Interviewer: The target is an ArsR family transcriptional regulator from Actinomycetes.

Target sequence: MQTAPPVLLPLLRSGLQARILALVLLSPDREWSLTEVAQIIGTTVSTVQREADRAEKAGVMTSRRLGNTRLVRAAPSPATGPLTQLLLVTFGPPQVVAEELGDVTGLAGLYIFGSWAARYDGVDGPSPADVDVLALGRPDRDELDEGADRARRRLGREVNVTVRSLDWWRGGDDALRTEILRRPLVTIVAAPETTGTETTGASS

Starting minibinder: FGPRNFKTREARERYERALFFYYLMEKIKVAFPRLIAYFEEQARRNGRFAPFYRGHVRRLKRIYKDFLRIFRDHFKEVYKM

This is the structural model for those sequences.
């Protein structure tokens, strides 16, 4: 199982800090109780409180009280945007999908499209709910389904996998294909071109 | 020397935030070259995922430039007070 790269430790104090920041900053229009964060991350409320205090002092989170409950959210500071993009690259859906689905047998292409692909390109907006994945080729369906389930559990979000052939991808007009290509697209495994760029052992 | 006797609570709080921002930026200057090098190596080792990891490198370089610009502008603004 691949996790955050070890080289992030100088920037982030721990993997727990990284996951807490990712949870909160990747959902910028949502507030979270400390208990909620602790349950999702799998740590103590006191740990979340310390990390939230640090993040608030740094200006990347803000909080308010609702009775006895502290609610935290992403703060609109100059550093929050670039930090959110760093977390998206290193802990976000593209990285998780690459790790869980990237080696499925028979897979010839793997992409993220939809609102998460837009976030990956730096387009601001509301937190997307579902992760939209395009899988090209003839992927083993048991491996694909198991990988999607692992990704869903890791992300806490639905992972919707659309499976299509290479012919469909290379073909003429199709409404879904046209819509996917007109918007941002994250390439995880590039589908082979018809010449010179196919993987080793590809038929020709 | 350091501004230990602040005129207002707001001035003290601005100084403390600037100090935290400064230390964060020093950590970023250490971490980003290492992180970029890590993904450059992943791109070399993993041909199947090379475009993906090169995408990470490109994005991280842009993010790094954004952080350095923000630090420069914020630091100048705070210390011109």
């Amino acid at each position: 199982m691949q996790t955050a790269p070890p080289v992030l430790l100088p920037l982030l104090r721990s993997g727990l800090q990284a996951r807490i920041l990712a949870l909160v900053l990747l959902s910028p229009d949502r507030e979270w109780s400390l208990t909620e964060v602790a349950q999702i991350i799998g740590t103590t409320v006191s740990t979340v409180q310390r990390e939230a205090d640090r993040a608030e002092k740094a200006g990347v989170m803000t909080s308010r009280r609702l009775g006895n409950t502290r609610l935290v959210r992403a703060a609109p500071s100059p550093a929050t945007g670039p930090l959110t993009q760093l977390l998206l690259v290193t802990f976000g859906p593209p990285q998780v999908v690459a790790e869980e689905l990237g080696d499925v047998t028979g897979l010839a292409g793997l992409y993220i499209f939809g609102s998460w692909a837009a976030r990956y390109d730096g387009v601001d907006g509301p937190s997307p709910a579902d992760v939209d994945v395009l899988a090209l080729g003839r992927p083993d369906r048991d491996e694909l389904d198991e990988g999607a389930d692992r990704a869903r559990r890791r992300l806490g979000r639905e992972v919707n996998v659309t499976v299509r052939s290479l012919d469909w991808w290379r073909g003429g007009d199709d409404a879904l294909r046209t819509e996917i290509l007109r918007r941002p697209l994250v390439t995880i495994v590039a589908a082979p071109e018809t010449t010179g760029t196919e993987t080793t052992g590809a038929s020709s | 020397f350091g501004p230990r006797n602040f005129k207002t609570r707001e001035a003290r709080e601005r100084y403390e935030r600037a100090l935290f921002f400064y230390y964060l930026m020093e950590k970023i200057k250490v971490a980003f070259p290492r992180l970029i090098a890590y993904f450059e190596e992943q791109a070399r080792r993993n041909g199947r995922f090379a475009p993906f990891y090169r995408g990470h490198v490109r994005r991280l370089k842009r993010i790094y430039k954004d952080f350095l610009r923000i630090f420069r502008d914020h630091f100048k603004e705070v210390y011109k007070m």

Designer: All structures and effects on binding here are computed predictions, not laboratory measurements.

Interviewer: Take Phe39→Asp, in the binder's first helix, where the phenylalanine rests against target Thr90. Is this mutant predicted to be the better binder?

Designer: No, it is predicted worse, so the starting design remains our template. Asp39 finds no lasting partner, and binder His56 loses its hydrogen bonds to target Gln95 and Tyr120. A short, charged side chain probably cannot fill the ring's space.

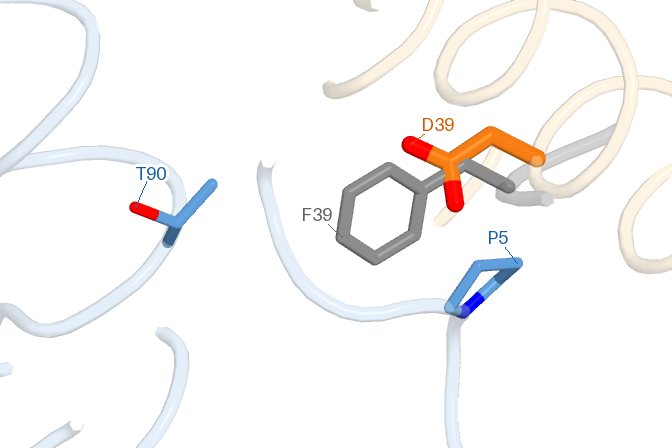
Phe39→Asp, with the old side chain in gray, the new one in orange, and target Pro5 and Thr90 in blue. Throughout, dashed lines are the polar contacts of just the one model drawn; a bond that most other predictions lack is treated as absent in the text.

Interviewer: Binder Phe20, in the same helix, has no stable contact with the target. True or false: Phe20→Arg is predicted to bind less tightly than the template.

Designer: False; it is predicted to bind more tightly, and becomes the template. Arg20 lies against target Lys57 and hydrogen-bonds to its backbone, while binder Leu24, Met25 and Ile28 gain contact with target Ala79. The long hydrogen-bond donor may anchor this part of the helix.

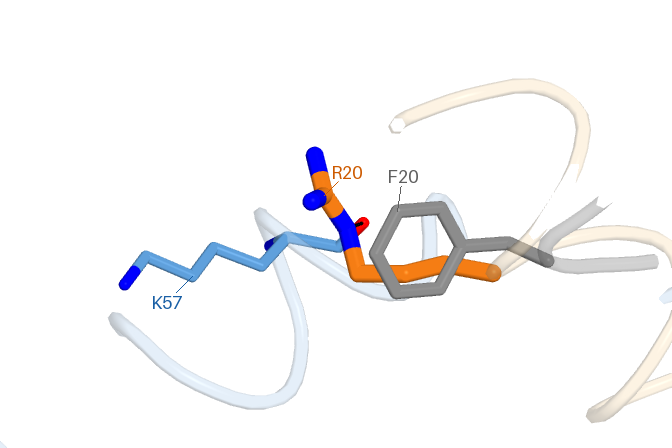
Phe20→Arg, shown with target Lys57.

Interviewer: His56, in the binder's second helix, hydrogen-bonds to target Gln95, Tyr120 and the Val89 backbone. True or false: relative to the template, His56→Gln is expected to favor binding.

Designer: False; it is expected to disfavor binding. Glutamine keeps the Val89 contacts but loses the other two partners. A flexible amide may fill this site less well than a flat, polar ring.

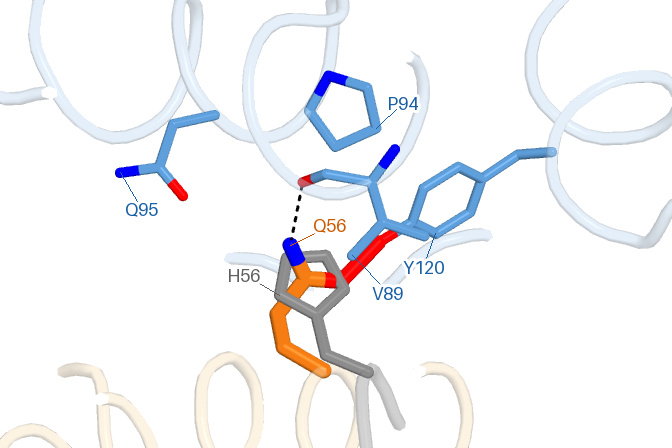
His56→Gln, with target Val89, Pro94, Gln95 and Tyr120.

Interviewer: Phe52, early in the binder's second helix, touches target Pro94, Gln95, Ala98, Thr187 and Ile188. Is Phe52→Leu predicted to be the better binder?

Designer: Yes, predicted better, and the substitution joins Arg20 in the template. Leucine keeps Pro94 and Ile188, and its backbone hydrogen-bonds to that of Thr187, which binder Pro51 now touches too. The smaller side chain probably lets the main chains approach each other.

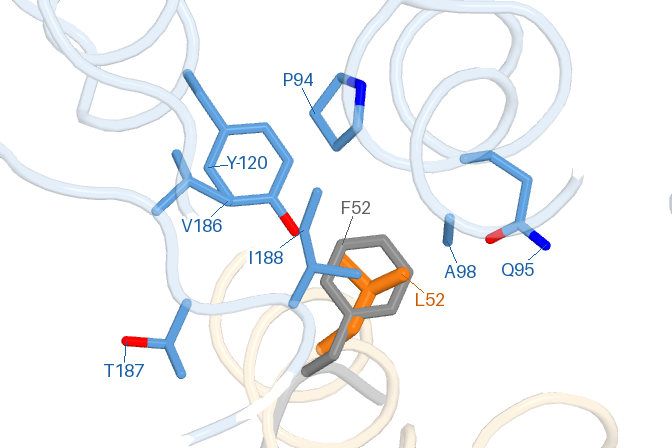
Phe52→Leu, with target residues including Pro94, Thr187 and Ile188.

Interviewer: Binder Phe39 now sits against target Val89 and Thr90. True or false: Phe39→Tyr is modelled to bind less tightly than the template.

Designer: True, its modelled binding is weaker. Tyrosine only grazes target Pro5, Val89, Thr90 and Gln95. The added hydroxyl may keep the ring from settling into place.

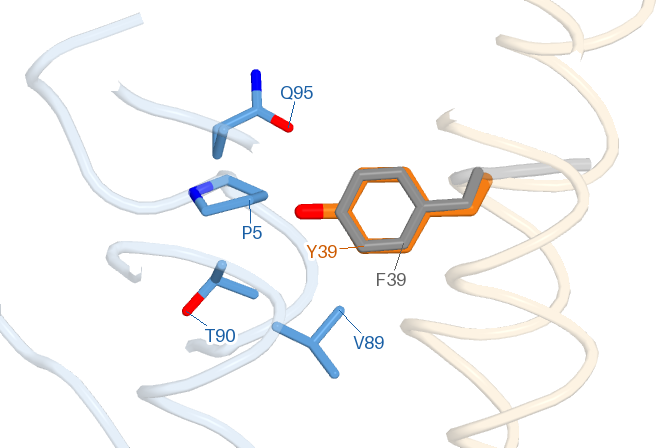
Phe39→Tyr, with target Pro5, Val89, Thr90 and Gln95.

Interviewer: Lys27, in the binder's first helix, lies along target Pro10 and Leu11. True or false: Lys27→Tyr is predicted to favor binding.

Designer: False; it is predicted to disfavor binding. Tyr27 makes no persistent contact, binder Ile28 leaves target Leu11, and binder Arg34 loses its hydrogen bond to the target's Leu9 backbone. Lysine's flexible carbon chain seems to follow this loop better than a rigid ring.

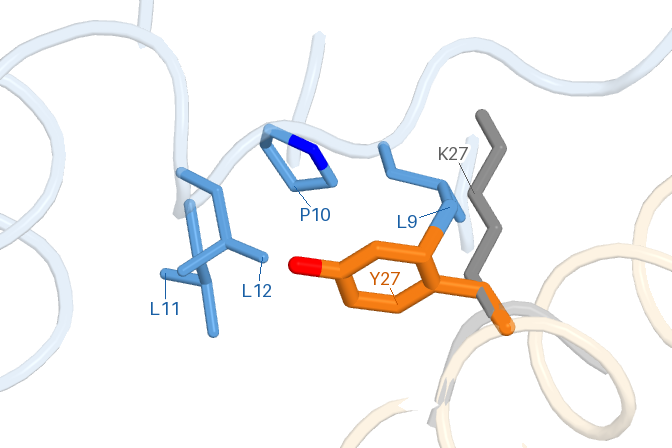
Lys27→Tyr, with target Leu9, Pro10, Leu11 and Leu12.

Interviewer: Arg59, in the binder's second helix, leans on target Tyr120 and hydrogen-bonds to its backbone. Is Arg59→Glu predicted to be the better binder?

Designer: No, predicted far worse. Glutamate still touches Tyr120, but cannot donate that hydrogen bond, and it puts a negative charge near target Asp121. Repulsion probably compounds the loss.

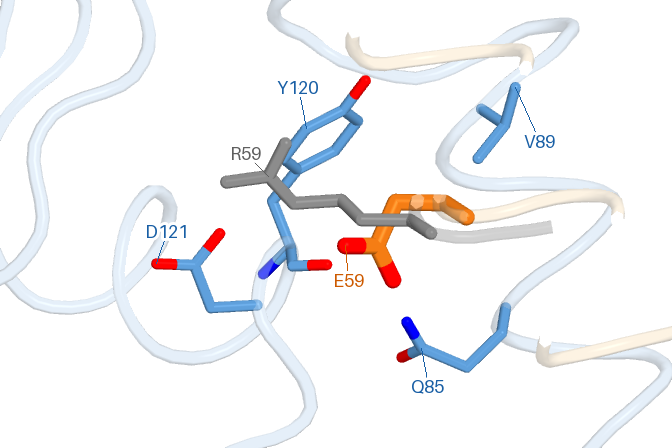
Arg59→Glu, with target Gln85, Val89, Tyr120 and Asp121.

Interviewer: Return to binder His56, which links target Val89, Gln95 and Tyr120. True or false: His56→Arg is computed to bind less tightly than the template.

Designer: True, and the computed loss is large. Arginine bonds to Gln95 and the Val89 backbone and reaches target Thr90, but gives up Tyr120. Farther off, binder Arg20 loses its bond to target Lys57. The long, charged side chain may fit poorly enough to shift the binder.

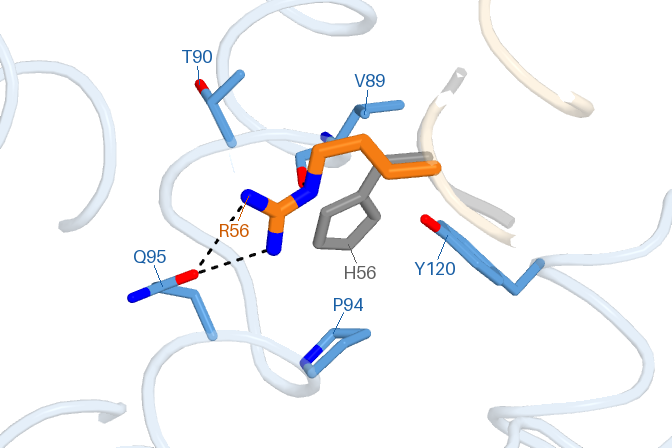
His56→Arg, with target Val89, Thr90, Gln95 and Tyr120.

Interviewer: Phe39→Glu replaces the binder's ring beside target Val89 and Thr90. True or false: it is expected to favor binding.

Designer: False; it is expected to disfavor binding. Glutamate reaches only Val89, and binder Leu52 loses its backbone bond to target Thr187. Taken with aspartate and tyrosine, this suggests that the position prefers a fully nonpolar side chain.

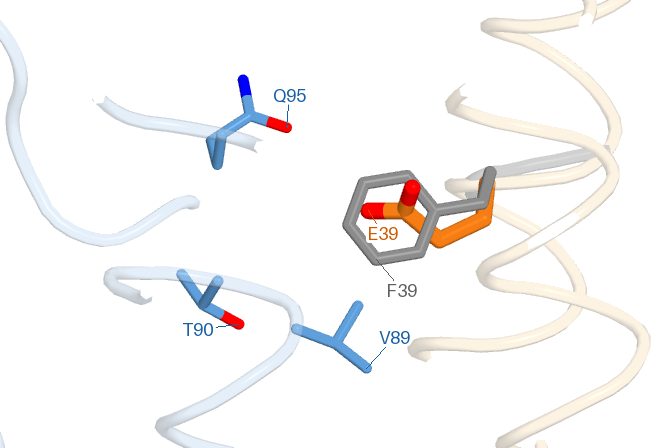
Phe39→Glu, with target Val89, Thr90 and Gln95.

Interviewer: Phe21, in the binder's first helix, covers target Pro78 and Ala79. Is Phe21→Ile predicted to be the better binder?

Designer: Yes, predicted better, so Ile21 enters the template. It touches only Pro78, which binder Ile70 now reaches as well. A more compact hydrophobic side chain may let both helices close around that proline.

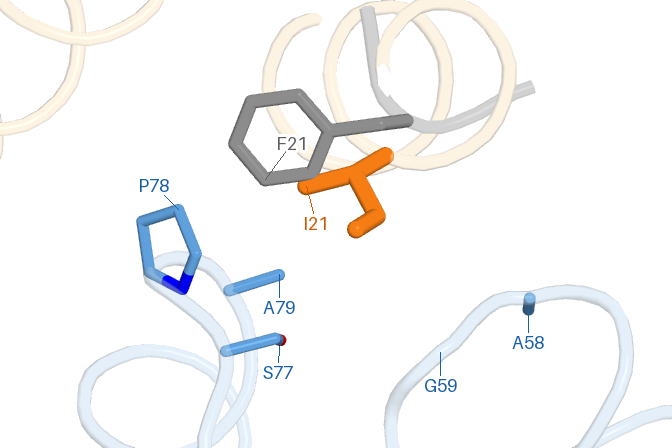
Phe21→Ile, with target residues including Ser77, Pro78 and Ala79.

Interviewer: Pro51, near the start of the binder's second helix, meets target Thr187. True or false: Pro51→Val is predicted to bind less tightly than the template.

Designer: False; predicted binding is roughly equal, and proline stays. Valine also meets Thr187, although binder Leu52 loses its backbone bond there. Either small, nonpolar residue seems adequate, and that bond alone is apparently not decisive.

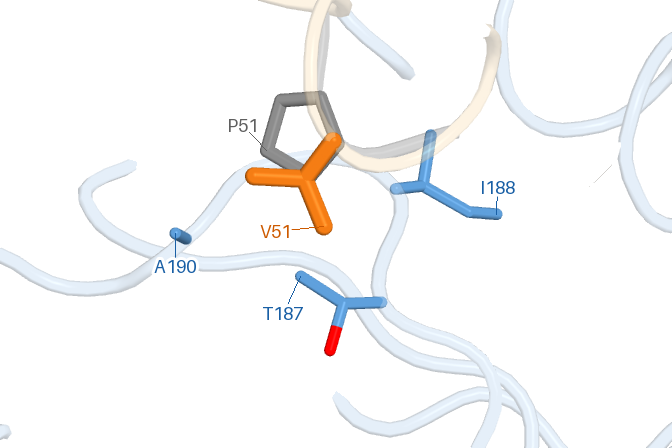
Pro51→Val, with target Thr187, Ile188 and Ala190.

Interviewer: Met25, in the binder's first helix, nestles against target Pro78 and Ala79. True or false: Met25→Glu is expected to favor binding.

Designer: False; it is expected to disfavor binding strongly. Glutamate merely brushes those residues, and binder Ile21 loses Pro78 too. This nonpolar patch probably offers a carboxylate nothing in return for shedding its water.

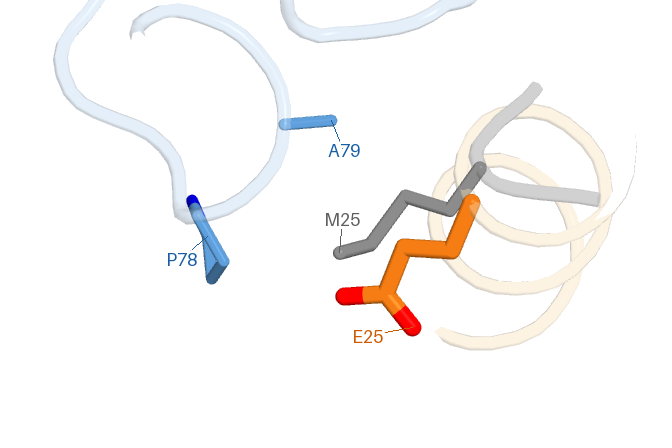
Met25→Glu, with target Pro78 and Ala79.

Interviewer: Binder Arg20 lies against target Lys57 and bonds to its backbone. Is Arg20→Trp predicted to be the better binder?

Designer: No, predicted worse. Tryptophan keeps the contact with Lys57 without the hydrogen bond. Since phenylalanine also trails arginine, a flexible donor likely matters more here than aromatic bulk.

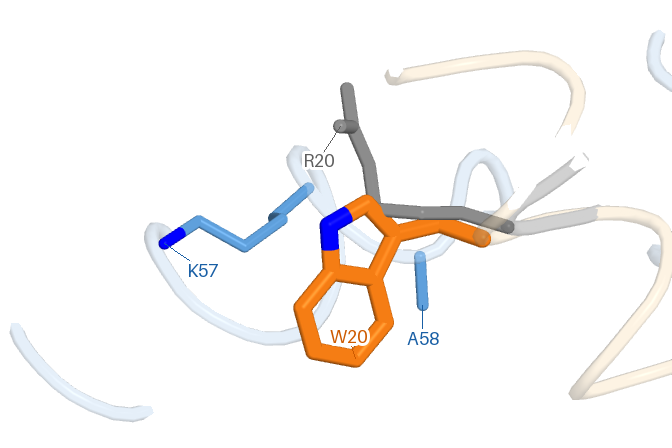
Arg20→Trp, with target Lys57 and Ala58.

Interviewer: His56→Tyr changes the binder residue that bonds to target Val89, Gln95 and Tyr120. True or false: this mutant is modelled to bind less tightly than the template.

Designer: False; modelled binding is about equal, and histidine stays. Tyrosine gives up Tyr120, but sits against target Val89, Pro94 and Gln95, hydrogen-bonding to both the side chain and backbone of Gln95. A polar aromatic ring may be what glutamine and arginine lack.

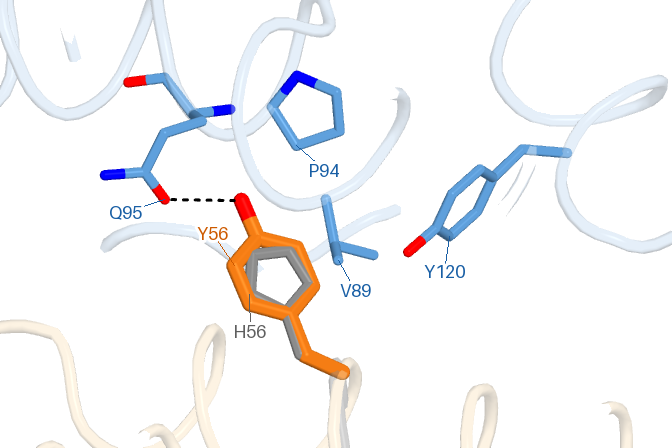
His56→Tyr, with target Val89, Pro94, Gln95 and Tyr120.

Interviewer: Tyr38, in the binder's first helix, touches target Val7. True or false: relative to the template, Tyr38→Phe is predicted to favor binding.

Designer: False; it is predicted to disfavor binding. Phenylalanine keeps Val7 and adds target Ala4, so the contacts do not explain the result.

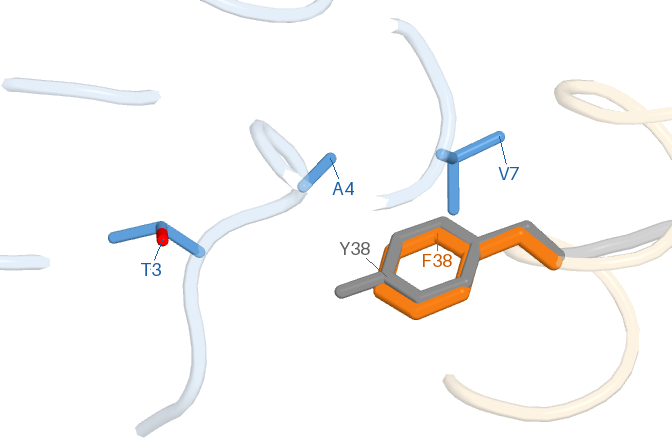
Tyr38→Phe, with target Thr3, Ala4 and Val7.

Interviewer: Which design ranks highest overall?

Designer: Phe20→Arg/Phe21→Ile/Phe52→Leu, which is predicted to bind far better than the start and has a confidently modelled interface.

Its sequence: FGPRNFKTREARERYERALRIYYLMEKIKVAFPRLIAYFEEQARRNGRFAPLYRGHVRRLKRIYKDFLRIFRDHFKEVYKM

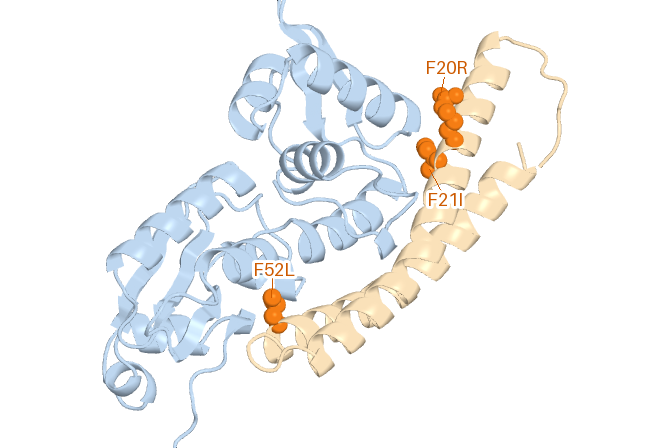
The whole complex, with the target in pale blue, the binder in pale orange, and the side chains of Phe20→Arg/Phe21→Ile/Phe52→Leu as orange spheres.

Interviewer: What does this target want from a binder?

Designer: The predictions favor well-fitted nonpolar side chains: binder Ile21 and Met25 at the target's Pro78 and Ala79 patch, Phe39 against target Val89 and Thr90, and Leu52 against target Pro94 and Ile188. At binder positions 21 and 52, the smaller aliphatic residue outranks phenylalanine.

They also favor arginines at binder positions 20 and 59, donating hydrogen bonds to the target backbone at Lys57 and Tyr120, and a polar ring, histidine or tyrosine, at 56. Binder Lys27 and Tyr38 are worth keeping along the target's N-terminal stretch, while position 51 accepts proline or valine.

The largest predicted penalties come from glutamate at binder position 25 or 59 and arginine at 56. The predictions also argue against acids or tyrosine at 39, glutamine at 56, and bulky rings at 20 and 27.